User: Here are a target and a 93-residue minibinder. The target is a pyridoxamine 5'-phosphate oxidase N-terminal domain-containing protein from Actinomycetota.

Target: MTSAEVLRRVADAPIARLATVRDTGAPHIVPVVFAYAAAGVDESADPAIVTAVDHKPKRTHDLARLRAIAHEPRVSVLVDHYDEDWDRLWWIRVDGHARIVDGEAAETARDLLCDKYSQYDDARPEGPAVAVTALTWRWWSADDSLG

Starting binder: DKFEKSLEKLLDRFERRAEKILKKARKPKDRKERRRYKRRLRVLIREALAIQRFFMQEFAKALRDGDSEEADFLLKLLQESFGFFQALAKELR

The two are predicted to dock like this:
Amino acid sequence: MTSAEVLRRVADAPIARLATVRDTGAPHIVPVVFAYAAAGVDESADPAIVTAVDHKPKRTHDLARLRAIAHEPRVSVLVDHYDEDWDRLWWIRVDGHARIVDGEAAETARDLLCDKYSQYDDARPEGPAVAVTALTWRWWSADDSLG
Amino acid sequence: DKFEKSLEKLLDRFERRAEKILKKARKPKDRKERRRYKRRLRVLIREALAIQRFFMQEFAKALRDGDSEEADFLLKLLQESFGFFQALAKELR
């Protein structure tokens, strides 16, 4: 269903915006580093988007994100591109169900993040890992490059 | 075309990342680091195989639709990618 170019742009994107729903019902959105896991993180092999926090969350926004996911697992992940040439604008939104993972699933998520971001070569992310599964994709591009 | 170039770029990215990790796995500081890089490489191979399964589905579609040019391109790309990751898997043994 999802085209190769949509997958490529998500896989290559350096940052995404993660939207969650607080237990109050209010929206919450923050930038995240992330990786696409085509083979998933567990035995189901369901494709996933993975992200992680530092092993000791230093900001209340990190804790709020984890609380929101525990309360409401439905989330959205947005990747977009702004360009001065508006014919080159695009966005991709991936909706799914988030969960906090542990054990081998968390290690796989951490491995994928370390493979994508060389910044982790000296500081492997050891905090809670999140996997978003049951993915559905929506996209738009001004020049039809996404189809 | 754009679709074909996108597929090529995806596989090329995986191959480059696998080569980078493999270089480190061949010269580890200690046994722990060797195991860590081997695990990362196994994860990348799983990712590449998952992407190849997606492309096999696209190849089957091209055959059903009678798009012989697309089918030939996808087959060539899959054969080249499979050769690379098969060789890599042998090295991990």

How does the binder sit?

Advisor: It uses its first two helices. On helix 1, F3, S6 and L7 rest against target A4, while R13 and K24 form salt bridges with target D12 and D121. On helix 2, R39 and R40 pair with target D111 and D115, V43 meets target T108 and L112, and E47, A50 and I51 lie along target A37 to A39. All structures and effects here are computed, not measured.

User: Is A25L/E47Q predicted to bind more tightly than the starting design?

Advisor: Yes, and it becomes the best design so far. Q47 keeps the glutamate's hydrogen bonds to the backbone of target A38 and A39 and adds one to G40. An amide can donate as well as accept hydrogen bonds, which may suit this backbone. Position 25 has no steady contact either way, though the two replacements are not separated.

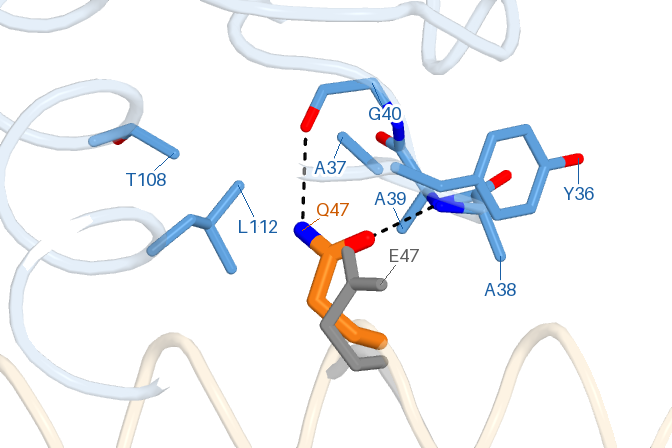
E47Q beside target A37 to G40 and L112, with the old side chain gray, the new one orange and target residues blue. Here and below, any dashes link polar atoms that lie close in one sampled model; only those that persist from model to model count as bonds in the text.

User: Summarise the predicted consequence of R36K/R40A/L44Y.

Advisor: Greatly reduced binding, with no reliable pose. R36 and L44 had little or no contact, but R40 lay against target D111, hydrogen-bonded to the C114 backbone and paired with D115. Alanine has neither the reach nor the charge for that, a plausible cause.

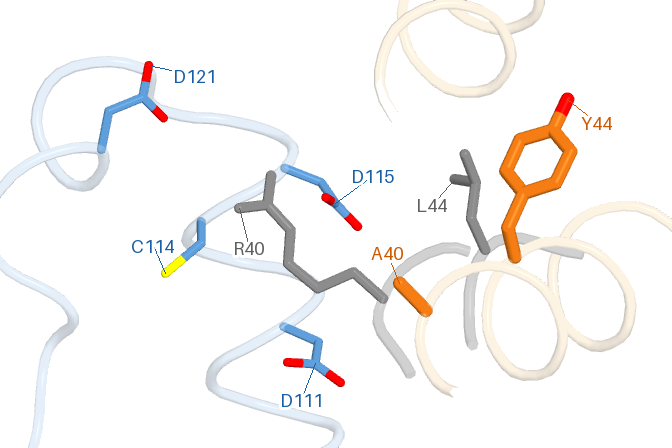
R40A and L44Y near target D111, C114 and D115.

User: Describe the expected effect of K9N/R17L/R40Y.

Advisor: A steep decline. K9 and R17 rested against target R8 and K116, respectively, and tyrosine cannot reproduce the R40 salt bridge. The mutant cannot be placed confidently, so the share of each replacement is unclear.

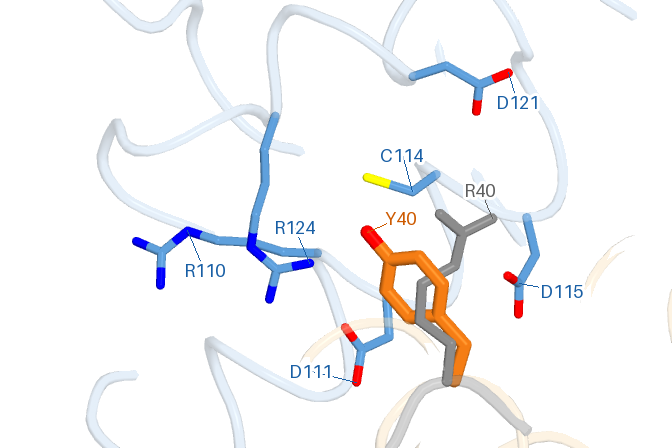
R40Y, overlaid on the earlier pose, near target D111, C114 and D115.

User: Does F3W/Q47M push predicted affinity up or down?

Advisor: Far down, and the pose becomes uncertain. Methionine is about as long as glutamine but lacks the amide that bonds to the target's A38 to G40 backbone. Tryptophan might also crowd target A4, where F3 sat.

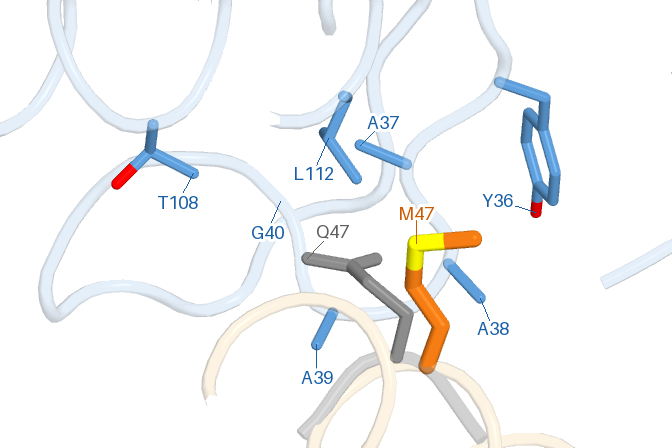
Q47M, overlaid on the earlier pose, beside target A37 to G40.

User: Would K2R/L74I be a stronger or a weaker candidate?

Advisor: Stronger, by prediction, so both replacements carry forward. K2 only grazed target D144 and S145, whereas R2 hydrogen-bonds to their backbone, perhaps because arginine offers more donors. Position 74, on helix 3, stays without steady contact, and binder L7 loses its hold on target A4.

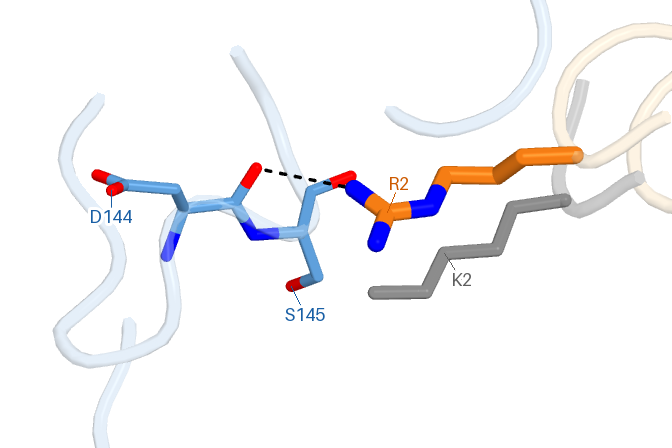
K2R beside target D144 and S145.

User: Should Y37N/V43A/F55E go into an affinity-maturation round?

Advisor: No; it is predicted to undermine binding badly, leaving no dependable pose. Y37 hardly reached target D121, but V43 sat against target D111 and L112, and F55 against target A4 and L7. Shrinking the valine and putting a charge on that nonpolar patch could both hurt.

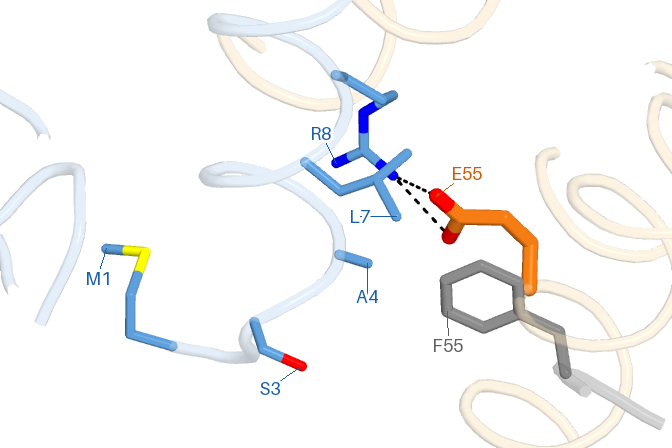
F55E near target A4, L7 and R8.

User: Is R40L/F54Y/L78I expected to bind more tightly than the best design so far?

Advisor: No; predicted binding is much weaker, and no pose is convincing. F54 only brushed target M1, and L78 had no steady contact. The likeliest loss is R40, whose salt bridges to target D115 and D121 leucine cannot make.

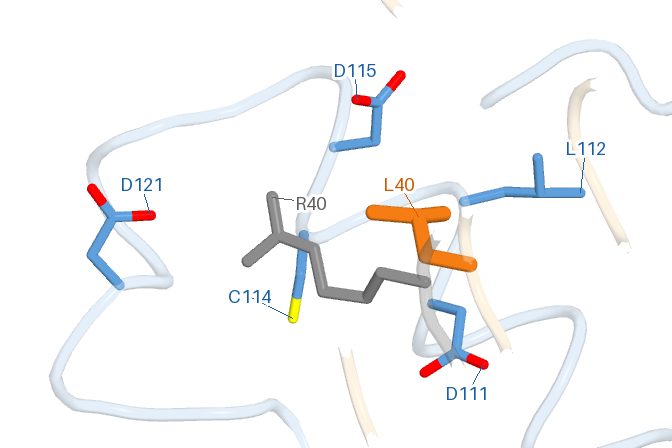
R40L near target D111, D115 and D121.

User: Summarise what R40L/E58N does to modelled binding.

Advisor: It reduces it sharply. L40 still lies against target D111 and D115, but the salt bridges and the hydrogen bond to target C114 vanish. N58 gains contact with target M1, and binder R17 and L44 engage target D115, without making up the loss. Filling the space at position 40 appears insufficient.

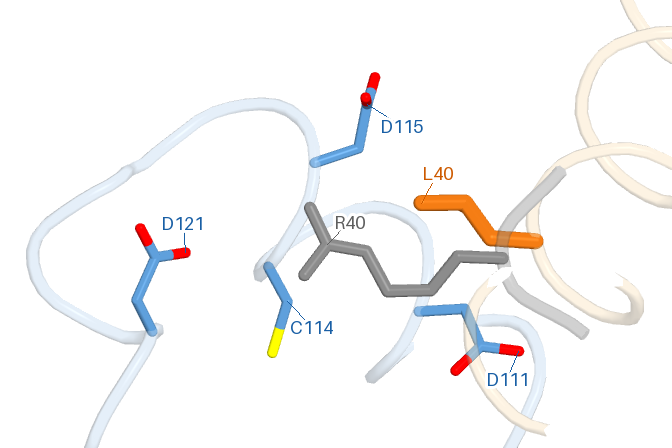
R40L beside target D111, C114 and D115.

User: In a word or two, what is the effect of R17H/A50F/I51M?

Advisor: Predicted improvement, making this the best design so far. F50 keeps the alanine's contacts with target A38 and A39 and extends to A45. M51 adds target Y36 to A38. H17 stays on target D115 but leaves K116, possibly easing repulsion between positive charges, and binder L10 gains target A4. Broader nonpolar contact is a reasonable explanation, though no replacement is tested alone.

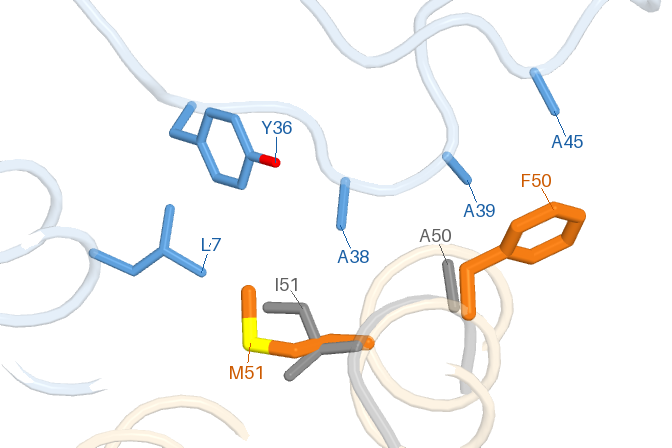
A50F and I51M beside target Y36, A38, A39 and A45.

User: Does K9A/R40Y move expected affinity up or down?

Advisor: Steeply down, with no trustworthy pose. Removing K9 should relieve repulsion from target R8, although it also gives up their contact. Any benefit is apparently outweighed by losing the bonds from R40 to target C114 and D115.

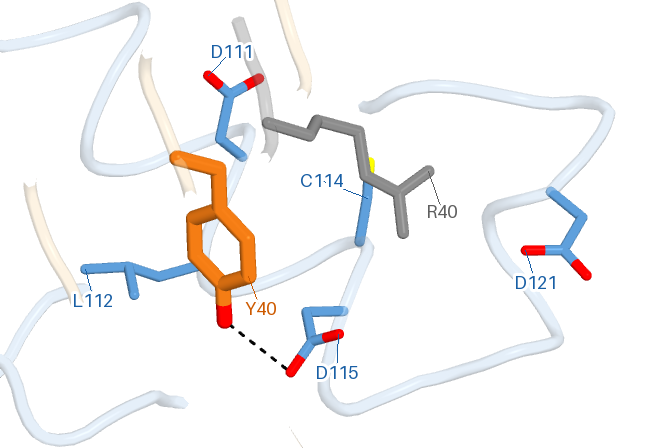
R40Y near target D111, C114 and D115.

User: Is L10I/L44H/Q47K a stronger or a weaker prospect?

Advisor: Much weaker in the prediction, which finds no settled pose. L10 fitted against target A4, L7 and R8, and isoleucine branches differently. L44 scarcely met target D115. Lysine cannot copy the mixed donor and acceptor of Q47 along the target backbone, which may matter as it would for methionine.

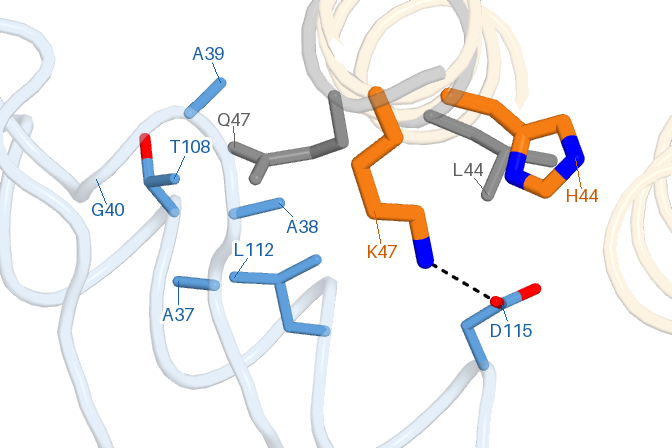
Q47K and L44H near target A37 to G40, L112 and D115.

User: Does R40L/R46T/F54Y belong in affinity maturation?

Advisor: No; expected binding falls greatly and the placement is unreliable. The R40 salt bridge goes again. Threonine may also be too short to reach target A39 as R46 did, and tyrosine adds a hydroxyl where F54 met target M1.

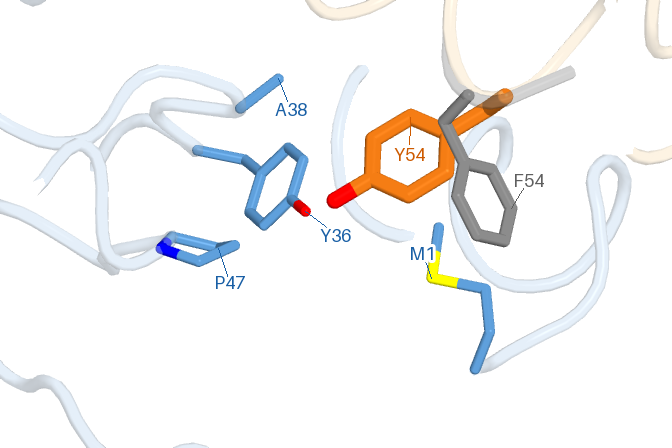
F54Y, overlaid on the earlier pose, near target M1, Y36 and A38.

User: Is S6G/R40H predicted to bind more tightly?

Advisor: No, far more weakly. H40 hydrogen-bonds to target D115 and the D111 backbone, but the salt bridge and the bond to target C114 are gone. G6 loses the serine's hydrogen bond to target E5, and glycine tends to loosen helices. Binder L10 also slips off target A4 and L7, so both helices may suffer.

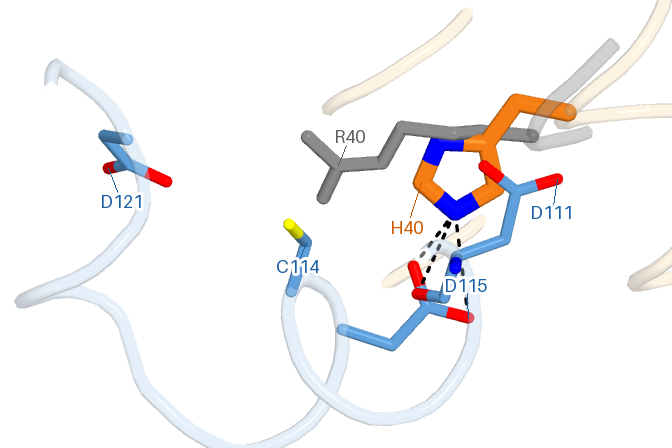
R40H beside target D111, C114 and D115.

User: Summarise the computed consequence of S6Y/F54T.

Advisor: Strongly reduced binding. Y6 touches target E5 but loses the hydrogen bond to it and the contact with target A4. T54 leaves target M1 and only skims S3 and L7. Binder L10 and R39 shed contacts too, suggesting a poorer overall fit.

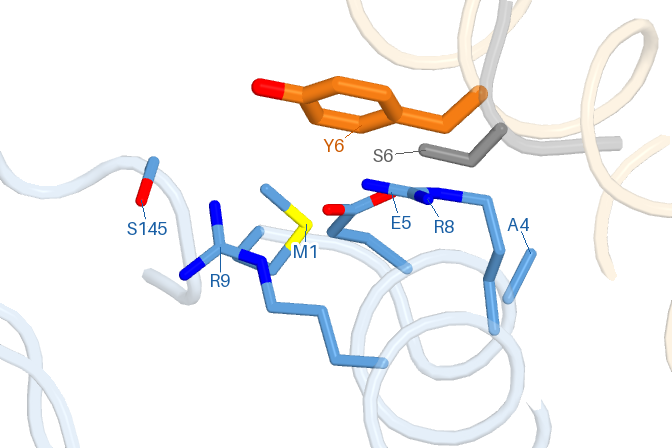
S6Y near target A4, E5 and R8.

User: Briefly, what is the effect of R2K/R13F?

Advisor: A large predicted decline. R13 formed a salt bridge with target D12 and a hydrogen bond to the A11 backbone, while F13 hardly reaches either. That is the likelier cause, since R2 no longer holds a steady contact in the best design so far and K2 just grazes target S145.

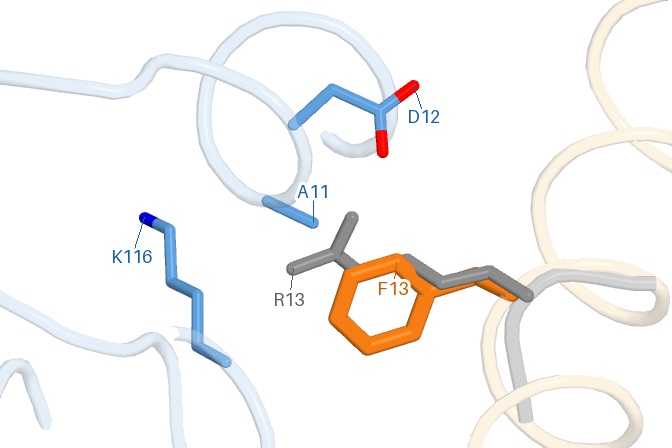
R13F near target A11, D12 and K116.

User: Does L10V/V43Y send modelled affinity up or down?

Advisor: A long way down, with no credible pose. Valine may fall short of target A4, L7 and R8, which L10 covered. Tyrosine may be too bulky where V43 sat against target L112.

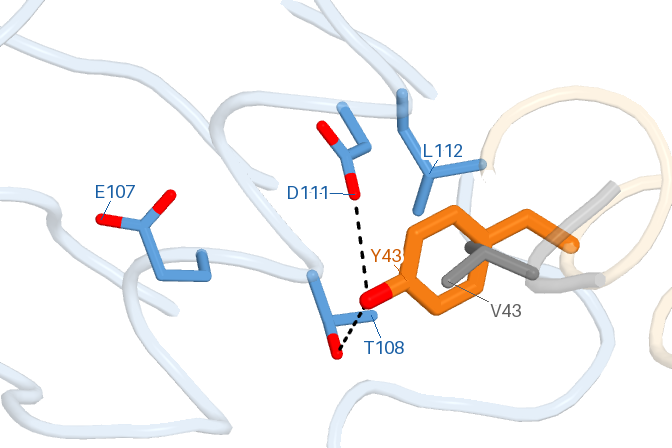
V43Y near target T108, D111 and L112.

User: Would R13A/R40M be a stronger or a weaker binder?

Advisor: Far weaker, the prediction suggests, and its position on the target is uncertain. Neither new side chain is charged, so the salt bridges to target D12 and D115 are both forfeited.

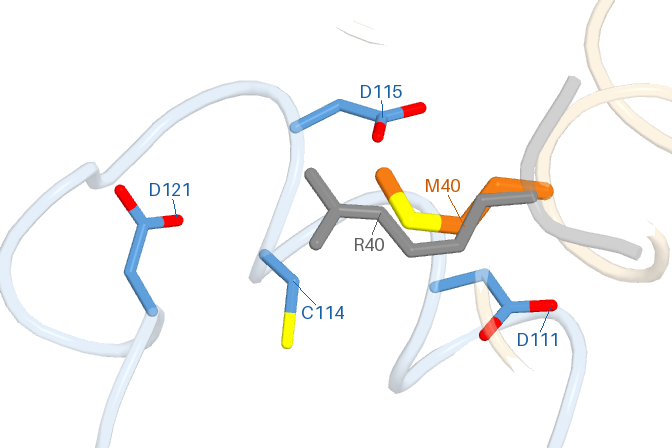
R40M, overlaid on the earlier pose, near target D111, C114 and D115.

User: Should I21L/R36D go into a maturation round?

Advisor: No; it is predicted to weaken binding. Position 21 skims target D115 either way, and position 36 has no steady contact, so their own contacts do not explain this. Binder R39, however, loses target E104 and E107. A new negative charge one helical turn away might divert it.

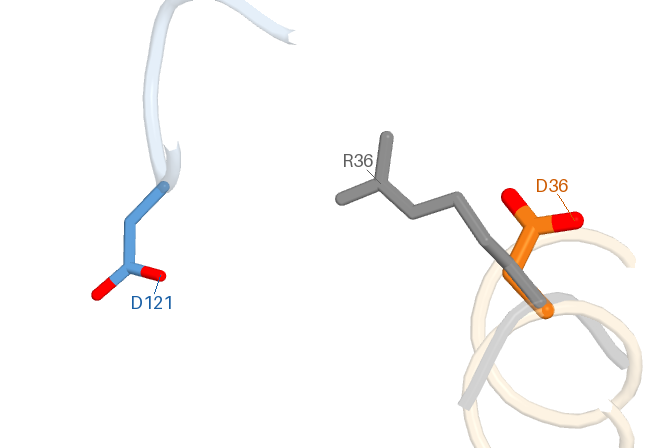
R36D with target D121.

User: Which design comes out best, and what does this target want?

Advisor: The one carrying K2R/R17H/A25L/E47Q/A50F/I51M/L74I, predicted to bind far better than the start, with a confident interface.

Final binder: DRFEKSLEKLLDRFERHAEKILKKLRKPKDRKERRRYKRRLRVLIRQALFMQRFFMQEFAKALRDGDSEEADFILKLLQESFGFFQALAKELR

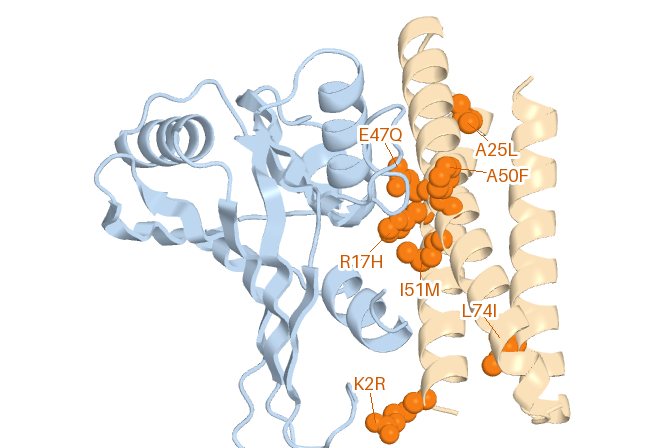
The final complex, with the target pale blue, the binder pale orange and side chains that differ from the start as orange spheres.

The predictions favor arginines facing the target's acidic residues: binder R13 at D12, R39 at E104 and D111, and R40 at D115. Every mutant lacking R40 fares far worse, though each carries another replacement too.

They also favor a neutral amide at binder position 47 for the target's A38 to G40 backbone, with large nonpolar F50 and M51 covering target Y36, A38, A39 and A45. Binder L10, F54 and F55 supply nonpolar contact around the target's N-terminal end, small polar S6 bonds to target E5, and compact V43 fits target L112.

They argue against removing those arginines, putting methionine or lysine at binder position 47, resizing 6 or 43, or adding negative charge at 36 or 55. Since the replacements come in groups, each of these preferences remains an inference.